Tuning a nanobody against a bacterial SH3 protein

Our target is an SH3 ligand-binding protein from an Acidobacteriota bacterium. The site we are looking at combines a cluster of tryptophans with loops rich in acidic side chains.

Here is the target: MQTPHRKVRIKLEHRIEYPDPIRVEAGERVNVGREDADSPGWKWCKAADGREGWVPVELLSGEGAEATVLQDYSARELEVRPGEEVIVEEARHDWLLVRNGEGKRGWIPAWNTEPL

And here is the starting nanobody: QVQLVESGGGSVQAGGSLRLSCAASGYGLEYFIFGWFRQAPGKEREGVAALSARSGTPYYADSVKGRFTVSLDNAKNTVYLQMNSLKPEDTALYYCAARVYTRYWGLRASKYSYWGQGTQVTVSA

The two are predicted to dock like this:
Amino acid sequence: MQTPHRKVRIKLEHRIEYPDPIRVEAGERVNVGREDADSPGWKWCKAADGREGWVPVELLSGEGAEATVLQDYSARELEVRPGEEVIVEEARHDWLLVRNGEGKRGWIPAWNTEPL
Amino acid sequence: QVQLVESGGGSVQAGGSLRLSCAASGYGLEYFIFGWFRQAPGKEREGVAALSARSGTPYYADSVKGRFTVSLDNAKNTVYLQMNSLKPEDTALYYCAARVYTRYWGLRASKYSYWGQGTQVTVSA
């Protein structure tokens, strides 16, 4: 039986600035680039289809300039406004994968949120 | 609600230096991107430098790399632009701007939500 997902409230807005970021399935190979200076633990990756985006390091096999992705992953972010409440599905390296009341899912910075 | 007030503008001869200051106030400033923009008469506003308050990571326009340095004093909530080796083409009204953090930040003025009123920099030959 799964623990119920926690809810958080948005205190700072988040906008989608990069609307078609990397989306990969387990077993895909990606090129691995720089780490995010603002959120260590995220690497800039490029998929074979040319899409790019931030990927958590624990989803990448190895530490080389090329890696196999270990699970299905989308870098899609979610647009949120102050006062919204969202359900946290994952937490990785200061970012949260959240779901809003419309069922839309995406990443937002954890520091944009506060406990209920 | 972020408020930004620039200061430190003035006149200087080519080769000289100026330091611009941007006093910031508001909530959550540590989660913002601060940018410096400039606009010369008859020209579009252009990005000069920006800084992530979270990491201190700077970003510079090619035209100012190696001559300008952006920095943040967290204790004073003040963003600085140190401008060295100034040229007449650096003459412009300089603006401080801010926006909420994103991982895809840069020097596009349309992405910044808060703006100061500007401080004039004039560089004479």
């Amino acid at each position: 039986m799964q623990t119920p997902h926690r809810k958080v409230r948005i205190k700072l807005e988040h906008r989608i600035e990069y609307p078609d970021p990397i989306r990969v399935e387990a077993g895909e190979r990606v090129n691995v680039g720089r780490e995010d200076a603002d959120s260590p633990g995220w690497k800039w990756c490029k998929a074979a289809d040319g899409r790019e985006g931030w990927v958590p390091v624990e989803l990448l096999s190895g530490e080389g300039a090329e890696a196999t992705v270990l699970q299905d992953y989308s870098a899609r972010e979610l647009e949120v406004r102050p006062g919204e409440e969202v359900i946290v599905e994952e937490a990785r390296h200061d970012w949260l994968l959240v779901r809003n009341g419309e069922g839309k899912r995406g990443w937002i910075p954890a520091w944009n949120t506060e406990p209920l | 609600q972020v408020q930004l007030v620039e200061s430190g503008g003035g006149s200087v001869q080519a080769g000289g230096s100026l330091r611009l200051s941007c006093a910031a106030s508001g909530y959550g400033l540590e989660y913002f991107i601060f940018g410096w923009f400039r606009q010369a008469p008859g020209k579009e506003r252009e990005g000069v430098a920006a800084l992530s308050a979270r990491s201190g990571t700077p970003y510079y326009a090619d035209s100012v790399k190696g001559r300008f340095t952006v920095s943040l004093d967290n204790a004073k909530n003040t963003v600085y632009l140190q401008m060295n080796s100034l040229k007449p083409e650096d003459t412009a009204l300089y603006y401080c701007a801010a926006r909420v953090y994103t991982r895809y930040w840069g020097l596009r003025a349309s992405k910044y939500s808060y703006w100061g009123q500007g401080t004039q920099v004039t560089v004479s030959a």

Nobody has measured binding here, so every structure and outcome is a computed prediction. Residues are numbered sequentially along each chain, not by an antibody scheme. At the start, the binder's CDR1 rests on target Leu12 and Trp111, CDR2 gathers around target Asp38, and CDR3 spans target Glu17 and the tryptophans. Each round edits the baseline, the best design so far.

We begin in CDR3 with Arg99→Glu + Arg103→Leu. Arg99 forms a salt bridge with target Glu17, while Arg103 pairs with target Glu77 and lies against Trp42, Trp54 and Trp95. With these edits, predicted affinity falls sharply, and we keep the starting design. The variant cannot be placed reliably on the target. Plausibly, removing positive charges and adding a negative one suits this acidic surface poorly.

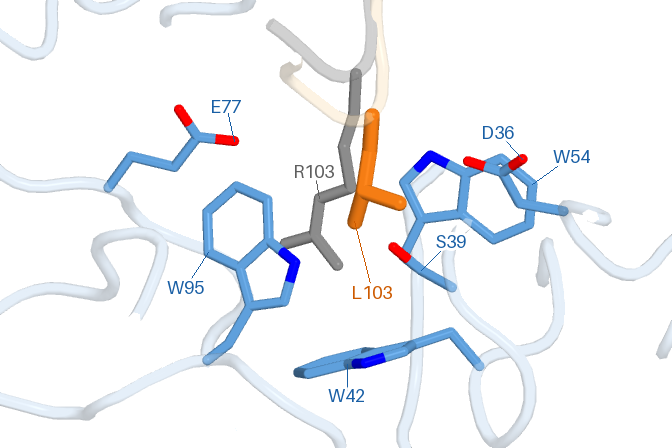
Arg103→Leu near target Trp42, Trp54, Glu77 and Trp95, with the old side chain gray, the new one orange and target residues blue. In every panel, a dashed line is a polar contact in that particular model; a bond that most other predictions lack is treated as absent in the text.

Round two is Thr102→Ser + Lys111→Arg, also in CDR3. Both old residues meet target Glu17, the threonine by packing and the lysine through a salt bridge. The binding outlook is likely positive, and this becomes the baseline. Ser102 now hydrogen-bonds to Glu17, Arg111 adds packing to the salt bridge, and binder Tyr101 reaches target Trp95. A closer hold on that glutamate may explain the gain.

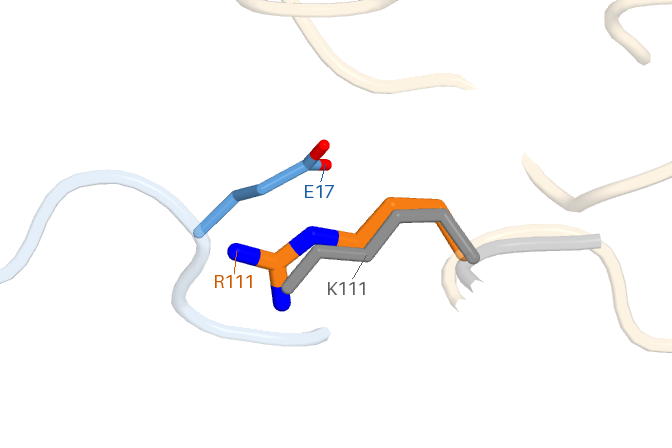
Lys111→Arg beside target Glu17.

Round three tries Tyr31→Gly + Arg103→Ser. Tyr31, in CDR1, covers target Leu12 and Trp111, and Arg103 sits among the tryptophans. For this pair, predicted binding is lower, so the baseline stands. Both small replacements only graze the target, which suggests that side-chain bulk matters at one or both positions.

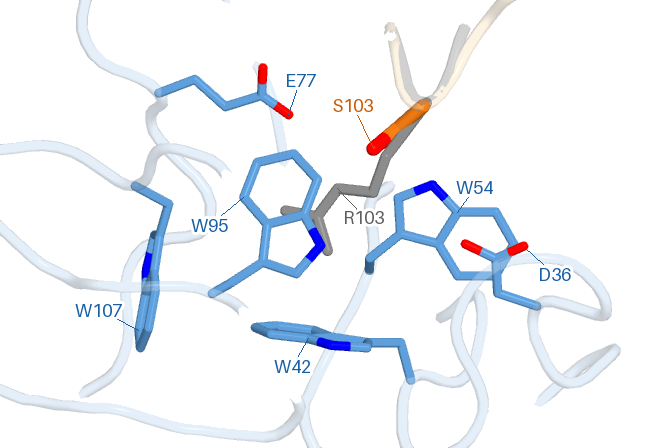
Arg103→Ser among target Trp42, Trp54, Glu77 and Trp95.

Round four brings Gly28→Glu + Ser55→Met. Gly28, in CDR1, has no lasting contact, while Ser55, in CDR2, touches target Ala37 and hydrogen-bonds to Asp38. Through these edits, modelled affinity rises, and both are carried forward. Glu28 lies against target Lys11 and Leu12, forming a salt bridge with the lysine. Met55 only packs against Asp38, but binder Thr57 picks up a hydrogen bond there. The new charge pair is an appealing explanation, though we cannot separate the edits.

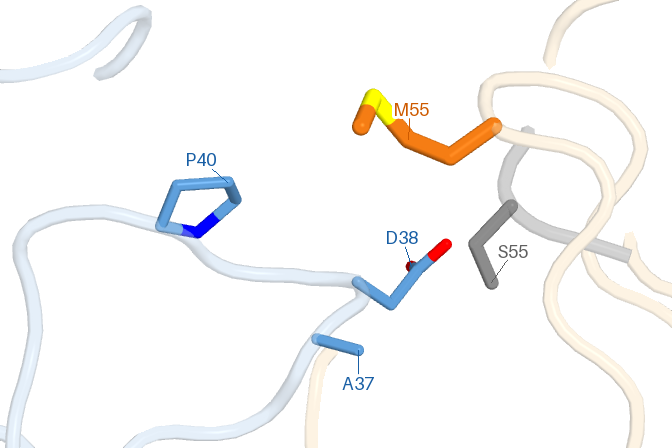
Ser55→Met beside target Ala37, Asp38 and Pro40.

Round five is Thr57→Ser + Tyr104→Glu. Thr57 packs against and bonds to target Asp38, and Tyr104, in CDR3, contacts target Glu17, Tyr18, Trp44 and Trp54. The binding outlook is likely negative, and neither edit is kept. Glu104 pairs with target Arg34 and hydrogen-bonds to Trp54. Ser57 retains its bond to Asp38 without the packing, and binder Ser52 loses its own bond there. A looser CDR2 may outweigh the new contacts.

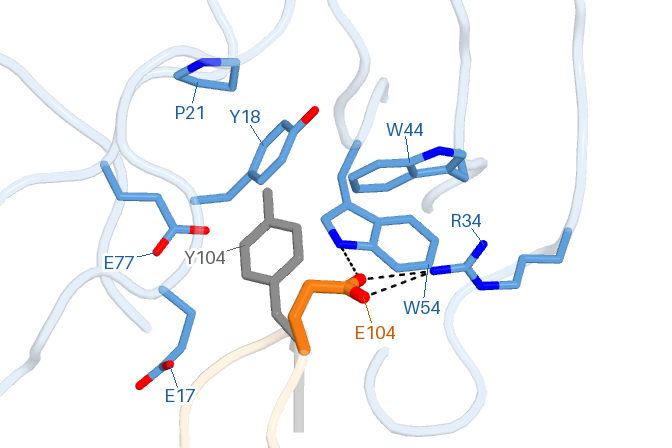
Tyr104→Glu among target Tyr18, Arg34, Trp44 and Trp54.

In round six we have Tyr101→Asp + Arg111→Tyr. Tyr101 bonds to target Asp38 and leans on Trp95 and Trp111, while binder Arg111 holds target Glu17. For this variant, predicted binding is far lower, and we set it aside. No dependable binding arrangement emerges. An aspartate near Asp38 would probably be repelled, and tyrosine cannot replace a salt bridge.

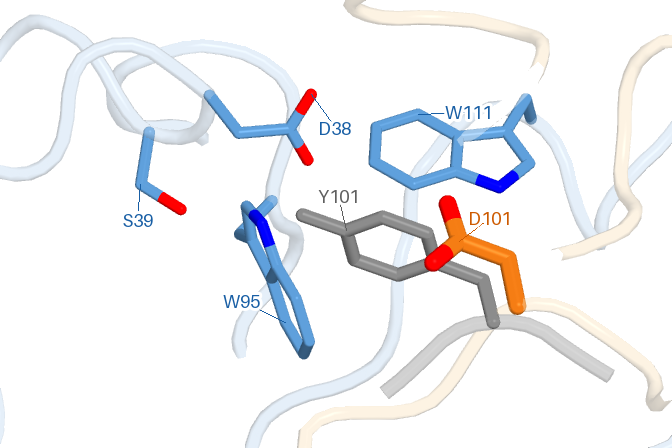
Tyr101→Asp, overlaid on the earlier design's pose, near target Asp38, Trp95 and Trp111.

Round seven makes Arg103→His + Tyr104→Asn, changing neighbours that both touch target Trp54, with the arginine also paired to Glu77. Computed affinity drops steeply, leaving the baseline in place. His103 stays among the tryptophans and bonds to target Asp36, and Asn104 bonds to Trp54. Those bonds apparently do not repay the lost salt bridge and aromatic packing.

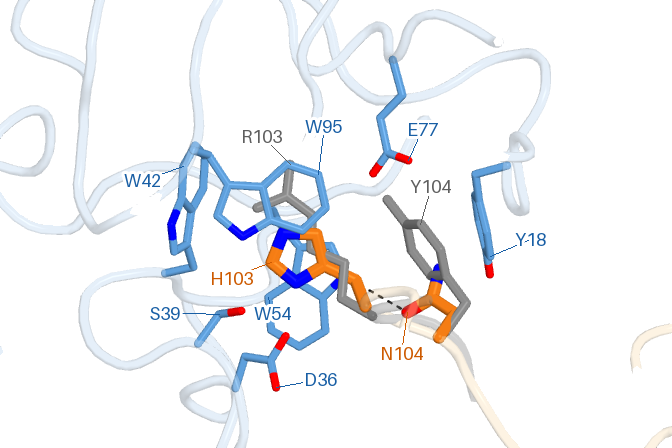
Arg103→His + Tyr104→Asn near target Tyr18, Asp36, Trp54 and Glu77.

Round eight is Glu28→Gly + Tyr112→Phe. Glu28 pairs with target Lys11, whereas Tyr112, in CDR3, has no persistent target contact. The predicted outlook is strongly negative, so we move on without them. Neither replacement engages the target, and binder Tyr101 loses its bond to target Asp38. The missing salt bridge probably contributes, although an indirect effect of Phe112 remains possible.

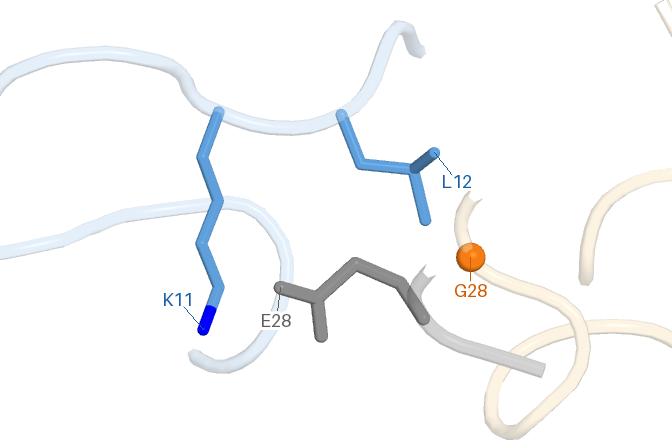
Glu28→Gly beside target Lys11 and Leu12.

Round nine tries Arg103→Met + Arg111→Tyr, replacing the partners of target Glu77 and Glu17. For these edits, modelled binding is much lower, and the baseline holds. Met103 fits against the tryptophans and Tyr111 against target Ile16 and Glu17, but both salt bridges are gone. Packing alone seems a poor substitute for positive charge.

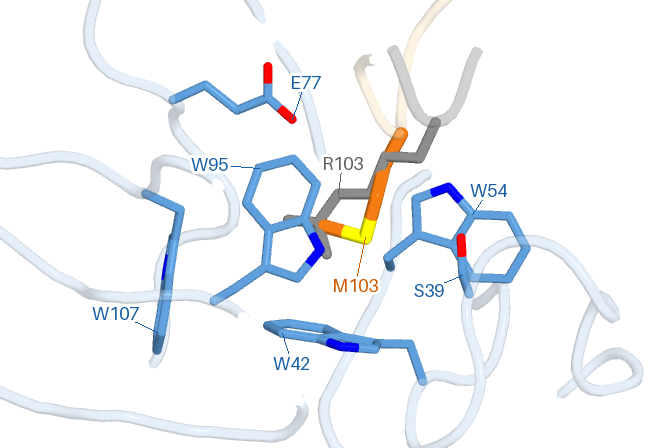
Arg103→Met among target Trp42, Trp54, Glu77 and Trp95.

Round ten brings Glu28→Arg + Arg103→Ser, at residues paired with target Lys11 and Glu77 respectively. With the binder so modified, predicted affinity falls a long way, and we drop both edits. Arg28 hardly reaches Lys11 or Leu12, perhaps because like charges repel. Ser103 hydrogen-bonds to Glu77, but again both salt bridges are lost.

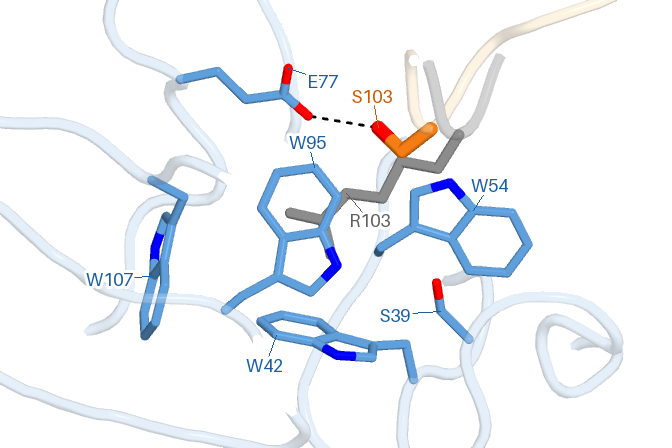
Arg103→Ser near target Trp54, Glu77 and Trp95.

Round eleven is Tyr31→Ile + Ser102→His. The tyrosine spans target Leu12 and Trp111, and the serine bonds to target Glu17. The binding outlook is likely very negative, and the baseline is unchanged. Ile31 keeps only Trp111. His102 gains bonds to target Glu77 and the Arg15 backbone, while binder Tyr104 loses touch with Glu17. Lost packing may be responsible, but the contacts give no clear answer.

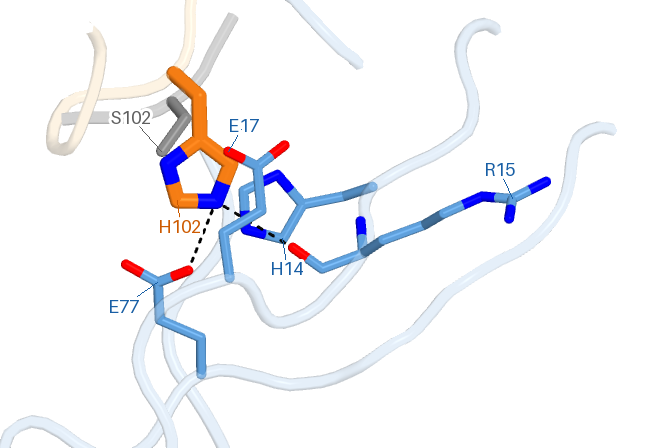
Ser102→His among target His14, Arg15, Glu17 and Glu77.

Round twelve makes Arg54→Lys + Ser102→Thr. Binder Arg54, in CDR2, bonds to the backbone of target Asp38, pairs with Asp94 and touches Trp111, while Ser102 bonds to target Glu17. For this pair, expected binding is far lower, and we keep neither. Lys54 and Thr102 retain only packing. Even conservative swaps, it seems, can spoil the geometry of polar contacts.

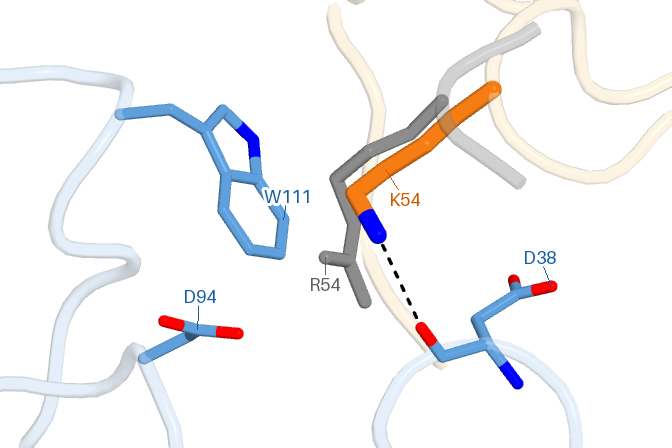
Arg54→Lys near target Asp38, Asp94 and Trp111.

Round thirteen tries Ser52→Thr + Tyr104→Glu. Ser52 hydrogen-bonds to target Asp38, and Tyr104 lies against target Glu17, Tyr18, Trp44 and Trp54. Through these edits, predicted affinity rises, giving us a new baseline. Thr52 keeps the bond and adds packing. Glu104 pairs with target Arg34, bonds to Trp54 and still touches Tyr18 and Trp44. Nearby, binder Arg103 now pairs with target Asp36, and Ser102 bonds to the target's Arg15 backbone. Glu104 also appeared in round five, so the companion edit seems decisive, perhaps through how snugly CDR2 holds Asp38.

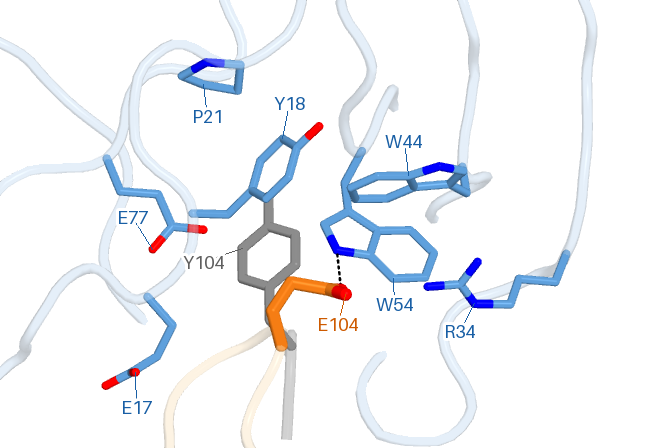
Tyr104→Glu near target Tyr18, Arg34, Trp44 and Trp54.

Round fourteen is Arg54→Lys + Glu104→Tyr. Arg54 holds the target's Asp38 backbone and Trp111, and Glu104 pairs with target Arg34. The binding outlook is likely negative, so the baseline stays. Lys54 only brushes Trp111, and Tyr104 recovers its earlier packing at the expense of the salt bridge. Either loss could account for the result.

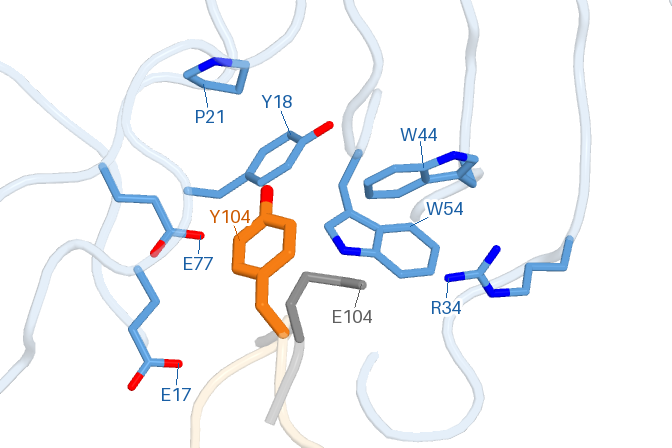
Glu104→Tyr among target Glu17, Tyr18, Arg34, Trp44 and Trp54.

Round fifteen brings Glu104→Arg + Arg111→Asn, at the partners of target Arg34 and Glu17. For this variant, computed binding is much lower, and it is discarded. Arg104 contacts target Glu17 and Tyr18 but not the tryptophans, and Asn111 makes almost no contact. Both salt bridges disappear, and Arg34 may also repel the incoming arginine.

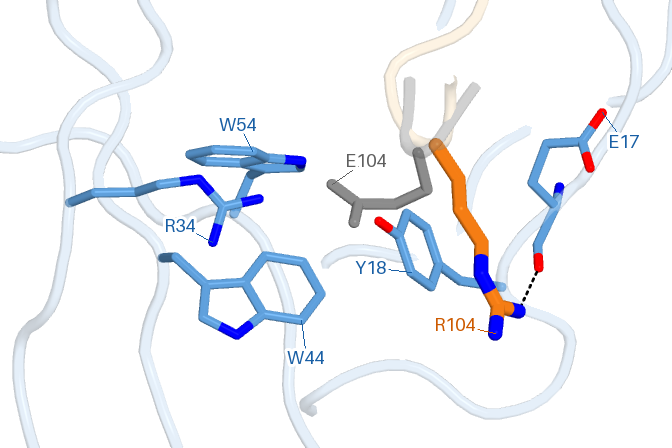
Glu104→Arg near target Glu17, Tyr18 and Arg34.

Round sixteen makes Thr52→Val + Thr57→Met, where both threonines hydrogen-bond to target Asp38. With these edits, modelled affinity falls sharply, and the baseline remains. The prediction settles on no trustworthy placement. Valine is about the size of threonine, so the missing hydroxyls are natural suspects, though methionine's bulk could contribute.

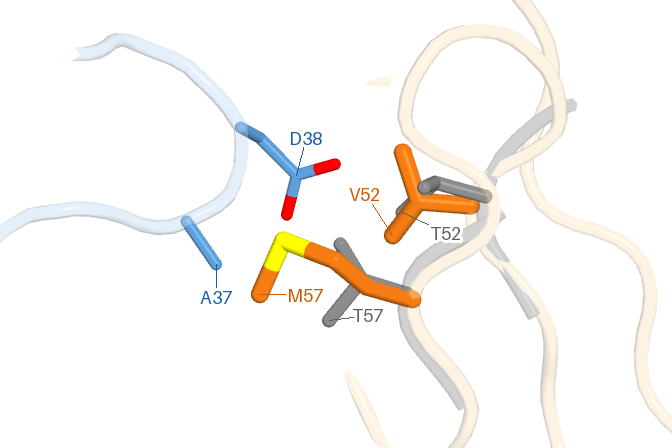
Thr52→Val + Thr57→Met, overlaid on the earlier design's pose, beside target Ala37 and Asp38.

Round seventeen is Tyr31→Pro + Glu104→Lys. Tyr31 covers target Leu12 and Trp111, and Glu104 engages target Arg34 and Trp54. The predicted outlook is strongly negative, and neither edit survives. Pro31 keeps both contacts, while Lys104 touches only target Glu17 and Tyr18. Positive charge again seems ill suited near Arg34, although proline may also strain CDR1.

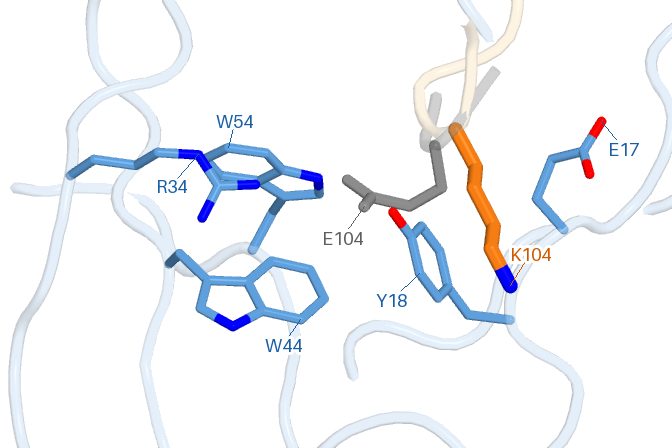
Glu104→Lys near target Glu17, Tyr18, Arg34 and Trp54.

Round eighteen tries Met55→Ser + Arg111→Leu. Met55 rests on target Asp38, and Arg111 pairs with target Glu17. For this pair, predicted binding is far lower, and the baseline stands. Ser55 regains its bonds to Asp38 as binder Thr57 loses its own. Leu111 makes only a backbone bond to target Arg15, so the lost salt bridge is a plausible cause.

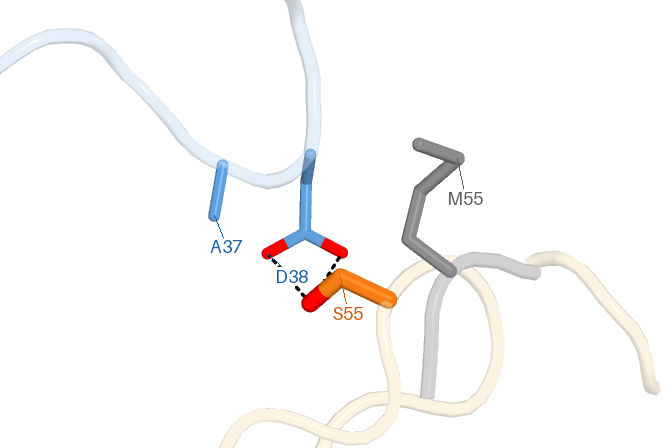
Met55→Ser beside target Ala37 and Asp38.

The best design is therefore the one from round thirteen, predicted to bind far better than the start, with a confidently modelled interface. It carries Gly28→Glu + Ser52→Thr + Ser55→Met + Thr102→Ser + Tyr104→Glu + Lys111→Arg.

Here is its sequence: QVQLVESGGGSVQAGGSLRLSCAASGYELEYFIFGWFRQAPGKEREGVAALTARMGTPYYADSVKGRFTVSLDNAKNTVYLQMNSLKPEDTALYYCAARVYSREWGLRASRYSYWGQGTQVTVSA

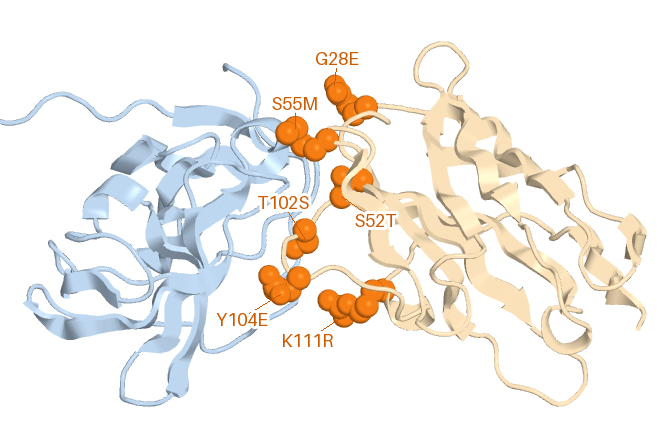
The whole final complex, with the target pale blue, the binder pale orange and side chains that differ from the start as orange spheres.

So what does this target want? The edits came in pairs, which makes any single-position lesson an inference. In CDR3, the predictions favor arginines at 99 and 111 facing target Glu17, and another at 103, where it can lie against tryptophans while reaching an acid. They favor a small hydrogen-bonding serine at 102, and tyrosines at 31 and 101 against target Trp111.

Around target Asp38, they favor threonine hydroxyls at binder positions 52 and 57 and arginine at 54, with methionine accommodated at 55. Glutamate suits the places where the target offers a positive partner: position 28 beside Lys11 and, in the company of Thr52 and Thr57, position 104 beside Arg34. What the predictions discourage is putting positive charge at 28 or 104, stripping the hydroxyls that face Asp38, or trading the interface arginines and those two tyrosines for side chains that cannot supply the same charge or packing.